# Shaping an antibody Fv against a Tlp homolog

The binder covers two helical stretches of a Protein Tlp homolog from Bacillota, along with the acidic loop between them. It is an antibody Fv with a heavy and a light chain.

Target sequence: MPRNDGNKNKFEDLKKLELTLKNIHKNEEFLEENSEELSAHQIKDVKSKLASKKKHLEETDGTIK

Starting design: VH: QVQLQESGPGLVQPSQSLSITCTVSGFSLTDYSVHWVRQSPGKGLEWLGVIRSDGKTKYNAAFISRLSISKDNSKSQVFFKMNSLQTNDTAIYFCVRVKIGDDYDDYWGQGTLVTVSA VL: DVLMTQTPLSLPVSLGDQASISCRSSQTQKDFFITISIEWYLQKPGQSPKLLIYKNSNRQSGVPDRFSGSGSGTDFTLKISRVEAADLGVYYCFQLFNGRLTFGGGTKLEIK

The predicted pose of the binder on its target:
Amino acid sequence: MPRNDGNKNKFEDLKKLELTLKNIHKNEEFLEENSEELSAHQIKDVKSKLASKKKHLEETDGTIK
Amino acid sequence: QVQLQESGPGLVQPSQSLSITCTVSGFSLTDYSVHWVRQSPGKGLEWLGVIRSDGKTKYNAAFISRLSISKDNSKSQVFFKMNSLQTNDTAIYFCVRVKIGDDYDDYWGQGTLVTVSA
Amino acid sequence: DVLMTQTPLSLPVSLGDQASISCRSSQTQKDFFITISIEWYLQKPGQSPKLLIYKNSNRQSGVPDRFSGSGSGTDFTLKISRVEAADLGVYYCFQLFNGRLTFGGGTKLEIK
Repeated sequence: MPRNDGNKNKFEDLKKLELTLKNIHKNEEFLEENSEELSAHQIKDVKSKLASKKKHLEETDGTIK
Repeated sequence: QVQLQESGPGLVQPSQSLSITCTVSGFSLTDYSVHWVRQSPGKGLEWLGVIRSDGKTKYNAAFISRLSISKDNSKSQVFFKMNSLQTNDTAIYFCVRVKIGDDYDDYWGQGTLVTVSA
Repeated sequence: DVLMTQTPLSLPVSLGDQASISCRSSQTQKDFFITISIEWYLQKPGQSPKLLIYKNSNRQSGVPDRFSGSGSGTDFTLKISRVEAADLGVYYCFQLFNGRLTFGGGTKLEIK
């Protein structure tokens, strides 16, 4: 069983990556399913937050993959 | 200015099919979804389904086996067809355009009463 | 699938009473960038449903300030500070999620 803080941090990073991917997927689906009932401002806001999440994901993932 | 109006048969016999036409004005069906909702004394308001601007549909799982929604964009008409009616399908049927959030806006048709009686 | 649980189903009142109607959604706000809100409708006999409150707490134009909506997350409340005869009818909560509309079961506000 690892007791190294580096191993715990990597495990926590992988869990955060999984949650972020799930969060991105949920909000992409929400946008697709609801876009005709949402305002243009709300659509733009969701798209901006998705882009920010995806950029953060690539910065986190790019040093491991 | 935005209006939706349902036109239906009024009386339907059990096991028959129901056809309702929703005629819209003041907006284009290529820009908005149109939802179908019914109201019955025993169950209140029930969502039945939606047709989106691109023609894709979603249905309430309880109705998906017998419900079909289609449209003709050039005629500004949405078509609702439900098969195998029973007496508990007696309801007022509405077509609805809804936008939620900061610029919430909704438009309901006046509703058309459909009575299913032997 | 979203479930909207509305209580009570029947609410008998005297004119001038305060009325309170509760709505609970099974849909969590967690993980969504936009607040998933609810609306409140009143339907009087022979009429289409009419919007009272949108986005949890905003009164529609022409709705008296004795109507107030509150709540967040999964729990929402509509309050009427002094019931008038014009307020009688069936109240519904309503939520859009994933392109689907979900209604509460309704609350009939009626005279004792």

Numbering runs sequentially along each chain rather than following an antibody scheme. Binder residues are marked heavy or light, and all others belong to the target. Structures and outcomes alike are computed, with each effect judged by comparing modelled interfaces rather than by measurement.

At the start, the light chain lies mainly against the helices, around Phe30 and Val46, while the heavy chain meets Glu33, Glu36 and Glu37. Each mutant is made from the best design so far and compared with it.

## Mutant 1

Is light I34V + F97P likely to harm binding?

Prediction: No, it is likely neutral. In CDR-L1, the shorter light Val34 still packs against Phe30 and Val46 but no longer reaches Gln42. In CDR-L3, light Pro97 only grazes Phe30, where phenylalanine packs firmly. This much trimming seems tolerable, and the starting design stays.

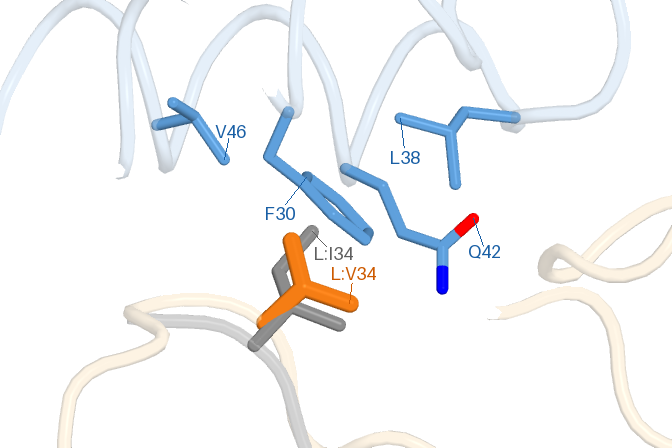
Light I34V beside Phe30, Leu38, Gln42 and Val46, with the old side chain gray, the new one orange and target residues blue. Dashes in these pictures mark polar contacts in a single prediction; the description keeps to bonds found in a majority of the models.

## Mutant 2

What happens to binding when the binder carries heavy S33R + S53L + I100R?

Prediction: Binding probably improves. In CDR-H1, heavy Ser33 offers a hydrogen bond to Glu36, whereas arginine forms salt bridges with Glu36 and Glu37 and bonds to the Glu33 backbone. Heavy Leu53 trades serine's hydrogen bonds to Glu36 for packing, and heavy Arg100 loses isoleucine's hold on Glu37 and Leu38. Positive charge among glutamates is a plausible reason for the gain, though no swap is isolated. All three carry forward.

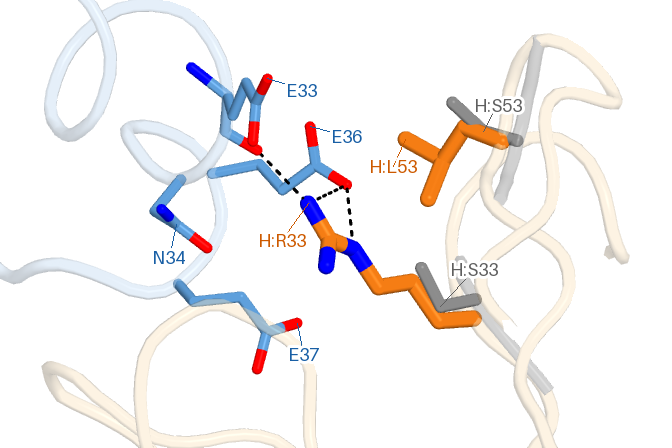
Heavy S33R + S53L near Glu33, Asn34, Glu36 and Glu37, with the old binder laid onto the new pose.

## Mutant 3

Does the heavy D103Y + light I36P mutant bind more tightly than the best design so far?

Prediction: Yes, more tightly. Neither position, in CDR-H3 and CDR-L1 respectively, holds a steady target contact before or after, so direct contacts cannot explain the gain. Nearby, heavy Lys99 and heavy Asp102 gain hydrogen bonds to the backbones of Glu36 and Ala40, perhaps because the binder's loops settle differently. Both swaps carry forward.

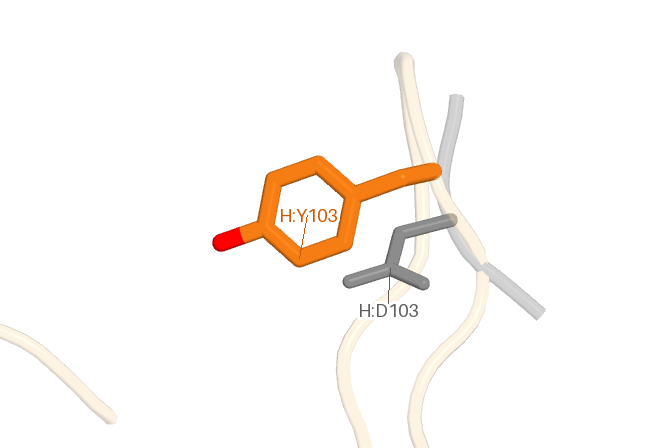
Heavy D103Y, with no target residue close enough to be drawn.

## Mutant 4

Does heavy R33E + light F32L + F97V gain or lose affinity?

Prediction: It loses a great deal. Heavy Glu33 drops arginine's contacts, including the Glu36 salt bridge, and the pose shifts. Light Leu32 still packs against Lys26 and Phe30, but light Val97 lets go of Phe30. Negative charge facing an acidic loop is the likeliest cause.

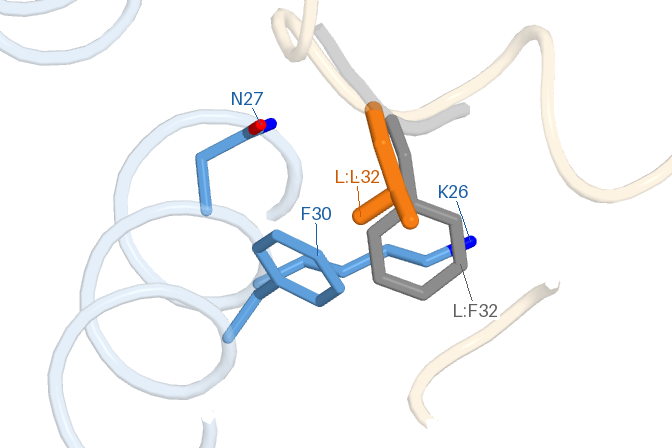
Light F32L beside Lys26, Asn27 and Phe30.

## Mutant 5

Is heavy R52K + D102I + light F33Y likely to harm binding?

Prediction: Yes, likely severely. Heavy Ile102 loses aspartate's packing on Ser39 and its bond to the Ala40 backbone. Heavy Lys52, however, turns packing on Glu33 into a salt bridge, and light Tyr33 keeps the ring's contacts while adding a hydrogen bond to Asn23. The loss at heavy 102 may matter, but the contacts hardly explain so large a drop.

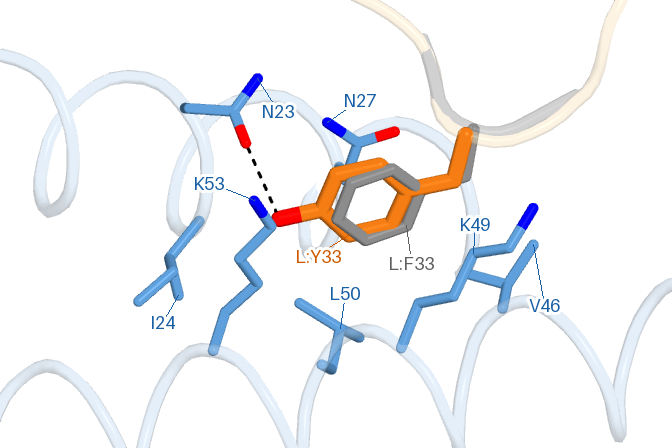
Light F33Y among Asn23, Ile24, Asn27, Val46, Lys49, Leu50 and Lys53.

## Mutant 6

What happens to binding with heavy K58T + V98I + light L96A?

Prediction: Binding probably stays level. Heavy Thr58, in CDR-H2, gives up lysine's salt bridge to Glu33. Heavy 98 only brushes Glu37 with either side chain, and light Ala96 loses a similarly faint touch. The salt bridge appears dispensable, and the best design so far is unchanged.

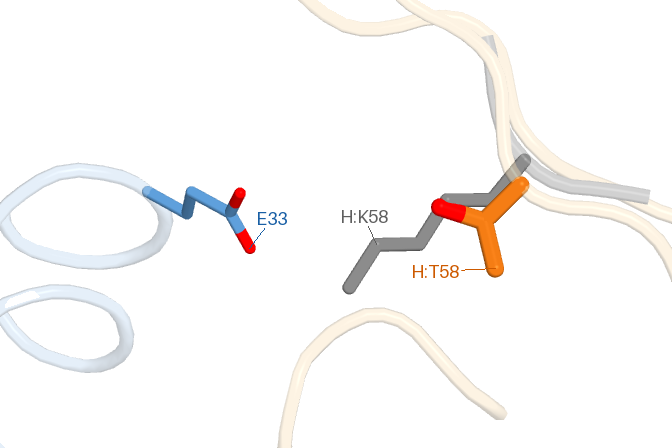
Heavy K58T beside Glu33.

## Mutant 7

Does the heavy R33S + R100S mutant bind more tightly than the best design so far?

Prediction: No, far less tightly. Heavy Ser33 makes no steady contact, and heavy Ser100 bonds to the Glu36 backbone in place of arginine's backbone bond to Glu37. Heavy Lys99 also loses its bond to Glu36. The acidic loop seems to favor at least one of these arginines.

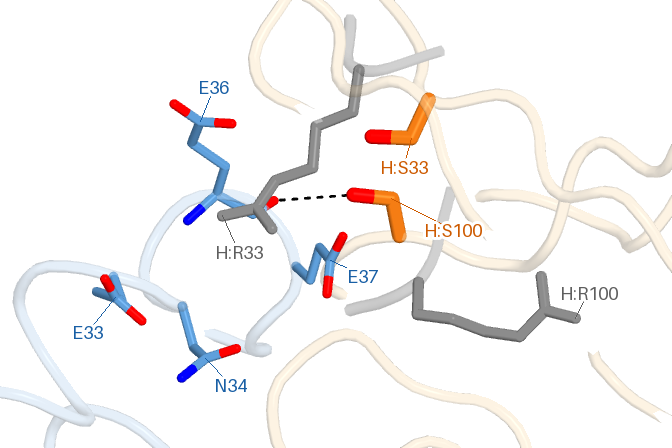
Heavy R33S + R100S near Glu33, Asn34, Glu36 and Glu37.

## Mutant 8

Does light F32N + N98F gain or lose affinity?

Prediction: It loses heavily. Light Asn32 hydrogen-bonds to Lys26 but gives up the ring's packing on Lys26 and Phe30. Light Phe98 now packs on both, at the cost of asparagine's hydrogen bond to Asn34, and light Phe97 loses its hold on Phe30. The aromatic and polar roles apparently cannot change places.

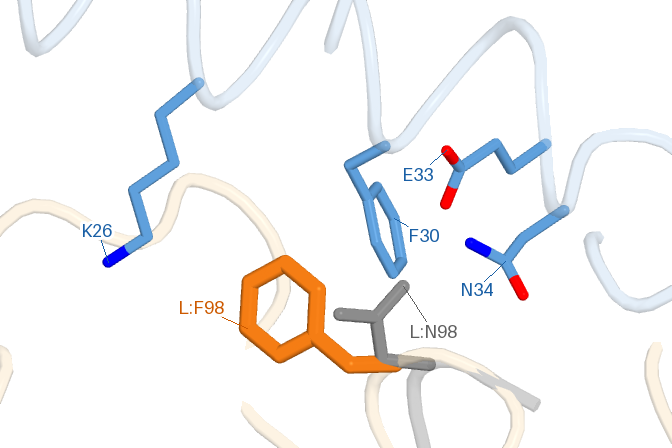
Light N98F beside Lys26, Phe30, Glu33 and Asn34.

## Mutant 9

Is heavy V98I + R100S + light N98G likely to harm binding?

Prediction: Yes, it is likely harmful. Heavy Ser100 lacks the backbone bond to Glu37, and light Gly98 has no side chain to pack on Phe30 or bond to Asn34. Heavy Ile98 still only brushes Glu37 and also appears in the neutral mutant 6, so the other swaps are more suspect.

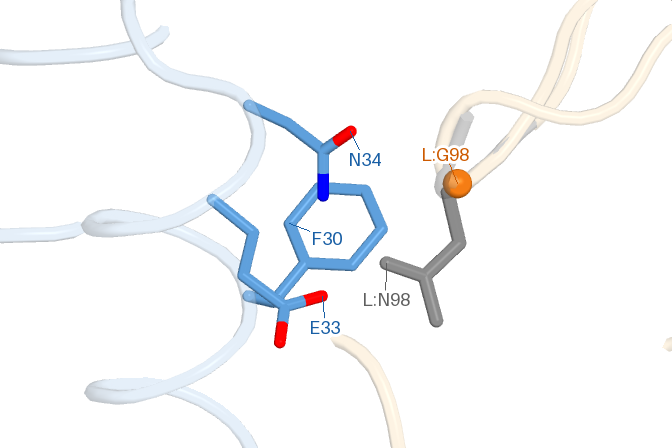
Light N98G beside Phe30, Glu33 and Asn34.

## Mutant 10

What happens to binding with heavy R33V + light I34D + F97S?

Prediction: Binding probably deteriorates sharply. The complex cannot be modelled with confidence, so the new contacts are unknown. Valine cannot replace arginine's salt bridge to Glu36, while aspartate and serine put polar groups where nonpolar ones cover Phe30. Any of these may contribute.

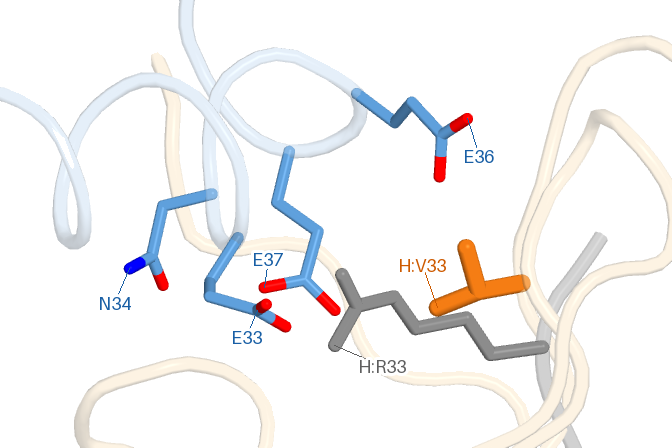
Heavy R33V with Glu33, Asn34, Glu36 and Glu37.

## Mutant 11

Does the heavy R33F + light F33I mutant bind more tightly than the best design so far?

Prediction: No, less tightly. Heavy Phe33 packs on Glu36 but cannot pair with its charge. Light Ile33 keeps the packing on Asn27, Val46, Lys49 and Leu50 but falls short of Lys53. Nonpolar bulk may preserve only part of what each original residue offers.

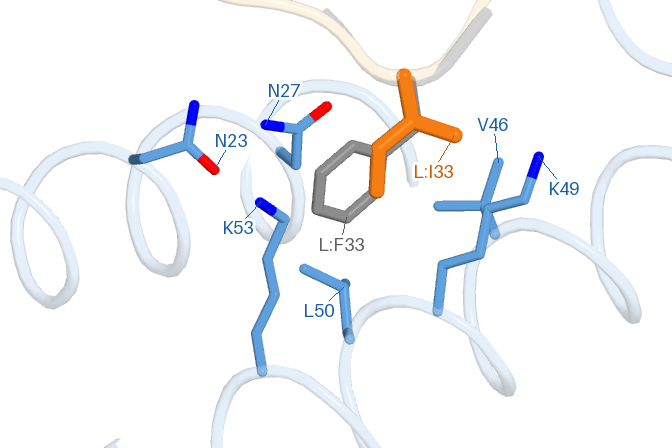
Light F33I among Asn23, Asn27, Val46, Lys49, Leu50 and Lys53.

## Mutant 12

Does heavy R33N + light F33S + G99Y gain or lose affinity?

Prediction: It loses substantially. Heavy Asn33 hydrogen-bonds to Glu36 and Glu37 but has no charge. Light Ser33 adds hydrogen bonds yet no longer packs on Asn27, Leu50 or Lys53. Light Tyr99 spreads over Glu33, Asn34, Glu36 and Glu37 but loses glycine's backbone bond to Asn34. The new contacts seem a poor exchange for the charge and packing removed.

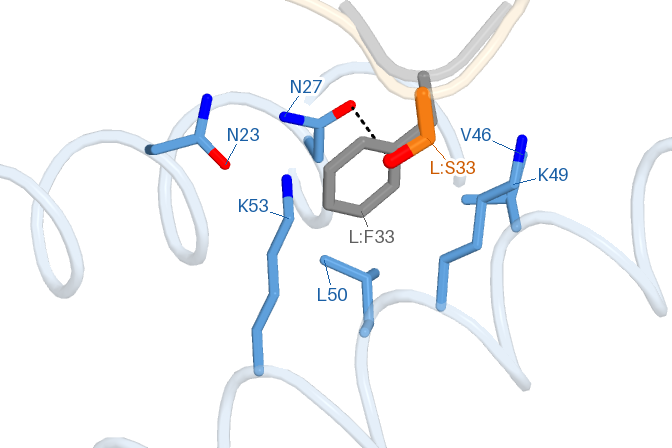
Light F33S among Asn23, Asn27, Val46, Lys49, Leu50 and Lys53.

## Mutant 13

Is heavy K58V + light G99P likely to harm binding?

Prediction: Yes, it is likely harmful. Heavy Val58 drops the Glu33 salt bridge, which mutant 6 manages without. That points toward light Pro99, which loses the backbone bond to Asn34. Proline has no backbone NH and restricts the loop's shape.

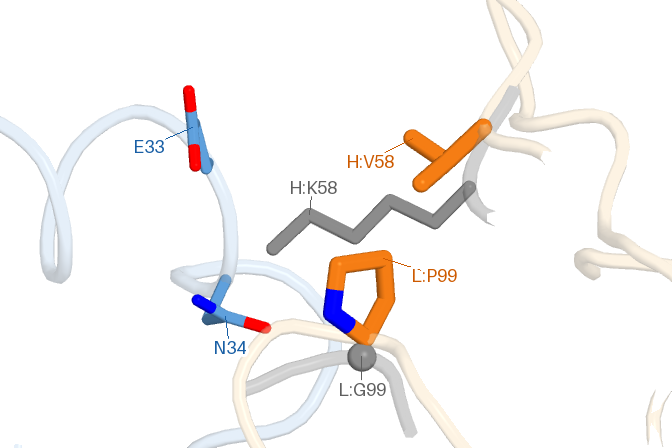
Light G99P + heavy K58V beside Glu33 and Asn34.

## Mutant 14

What happens to binding with heavy R100K + D102Y + light D31S?

Prediction: Binding probably deteriorates greatly. Heavy Lys100 keeps the charge but loses the backbone bond to Glu37, and heavy Tyr102 only skims Ser39, without the Ala40 bond. Light Ser31 replaces aspartate's salt bridge to Lys26 with a hydrogen bond and loses its backbone bond to Asn23. With both chains giving up contacts, no single swap can be blamed.

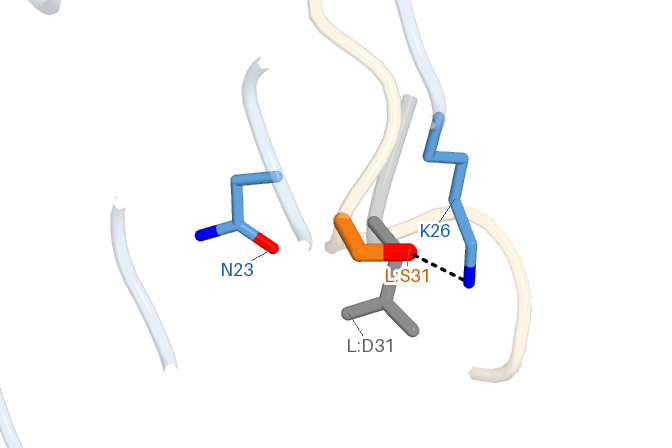
Light D31S beside Asn23 and Lys26.

## Mutant 15

Does the heavy R52N + G101A + light F97V mutant bind more tightly than the best design so far?

Prediction: No, much less tightly. Heavy Asn52 loses arginine's packing on Glu33, and light Val97 leaves Phe30. Heavy Ala101 packs on Leu38 and Ser39, which glycine only skirts, while heavy Asp102 loses its Ala40 bond. Even a methyl group may unsettle CDR-H3, though the swaps cannot be separated.

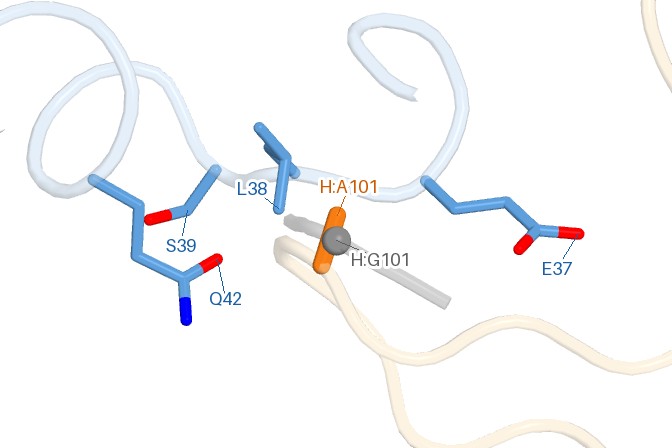
Heavy G101A beside Glu37, Leu38, Ser39 and Gln42.

## Mutant 16

Does light I34T + F97L + N98D gain or lose affinity?

Prediction: It loses a great deal. Light Thr34 gives up the packing on Phe30, Gln42 and Val46, although light Leu97 still covers Phe30. Light Asp98 keeps asparagine's contacts but brings negative charge close to Glu33. Lost nonpolar packing and charge repulsion are both plausible causes.

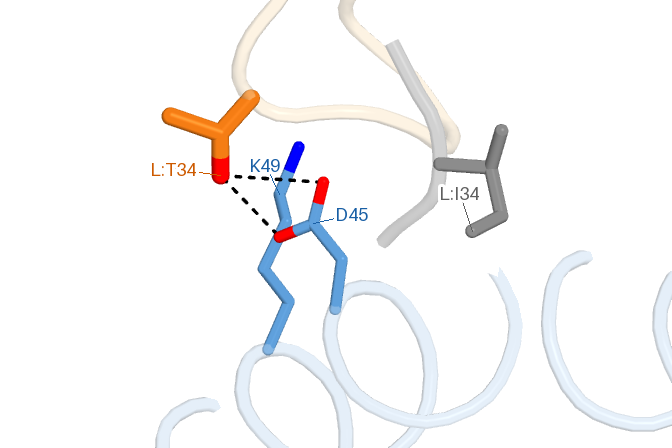
Light I34T near Asp45 and Lys49, with the old binder laid onto the new pose.

## Mutant 17

Is heavy R33F + G101L + light G99F likely to harm binding?

Prediction: Yes, likely severely. Heavy Phe33 packs on Glu36 and Glu37 without a salt bridge. Heavy Leu101 presses on Leu38, while heavy Asp102 loses Ser39 and Ala40. Light Phe99 packs on Glu33, Asn34 and Glu37 but lacks the backbone bond to Asn34. Nonpolar bulk seems a poor substitute for polar bonds here.

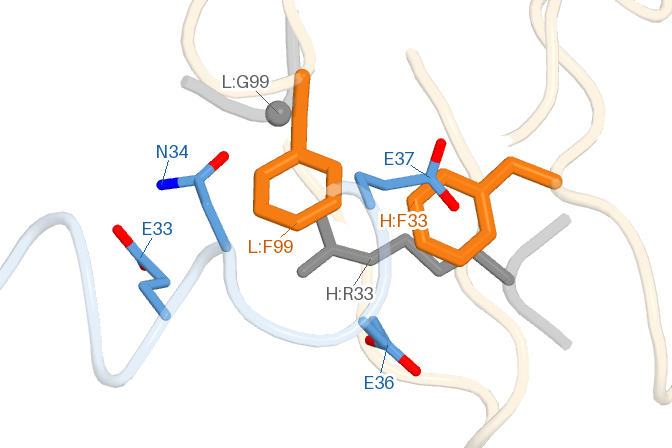
Heavy R33F + light G99F near Glu33, Asn34, Glu36 and Glu37.

## The best design overall

Mutant 3 is the best overall, carrying heavy S33R + S53L + I100R + D103Y and light I36P. It is predicted to bind far better than the starting design, and its interface is modelled with confidence.

Final design: VH: QVQLQESGPGLVQPSQSLSITCTVSGFSLTDYRVHWVRQSPGKGLEWLGVIRLDGKTKYNAAFISRLSISKDNSKSQVFFKMNSLQTNDTAIYFCVRVKRGDYYDDYWGQGTLVTVSA VL: DVLMTQTPLSLPVSLGDQASISCRSSQTQKDFFITPSIEWYLQKPGQSPKLLIYKNSNRQSGVPDRFSGSGSGTDFTLKISRVEAADLGVYYCFQLFNGRLTFGGGTKLEIK

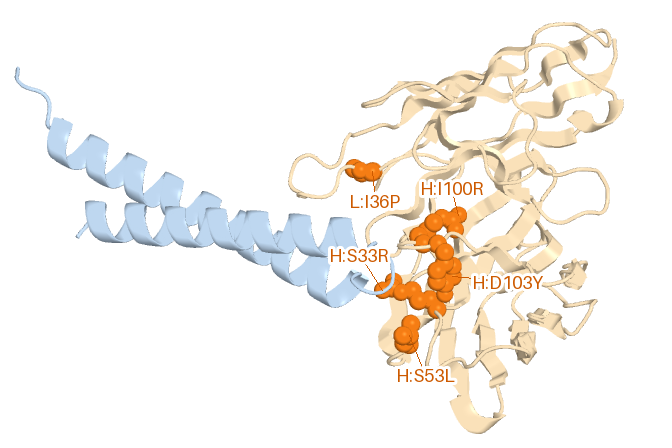
The final complex, with the target pale blue, the binder pale orange and side chains that differ from the start as orange spheres.

## What this target wants

Because the swaps come in groups, these preferences are inferences. At the acidic patch of Glu33, Glu36 and Glu37, the predictions favor arginine at heavy 33, supported by heavy Arg52, Leu53, Lys99 and Arg100. Heavy Asp102 holds Ser39 and Ala40. Heavy Tyr103 and light Pro36 help as a pair without steady target contact.

On the helices, the predictions favor nonpolar side chains at light 32 to 34: phenylalanines at 32 and 33, and isoleucine or valine at 34, covering Phe30, Val46 and Leu50. Light Asp31 pairs with Lys26, and light Asn98 and Gly99 bond to Asn34. Heavy 58 and light 96 appear more forgiving, and light 97 accepts proline in one mutant.

The predictions disfavor negative charge at heavy 33 or light 98, small polar residues at light 32 to 34, and anything larger than glycine at heavy 101 or light 99.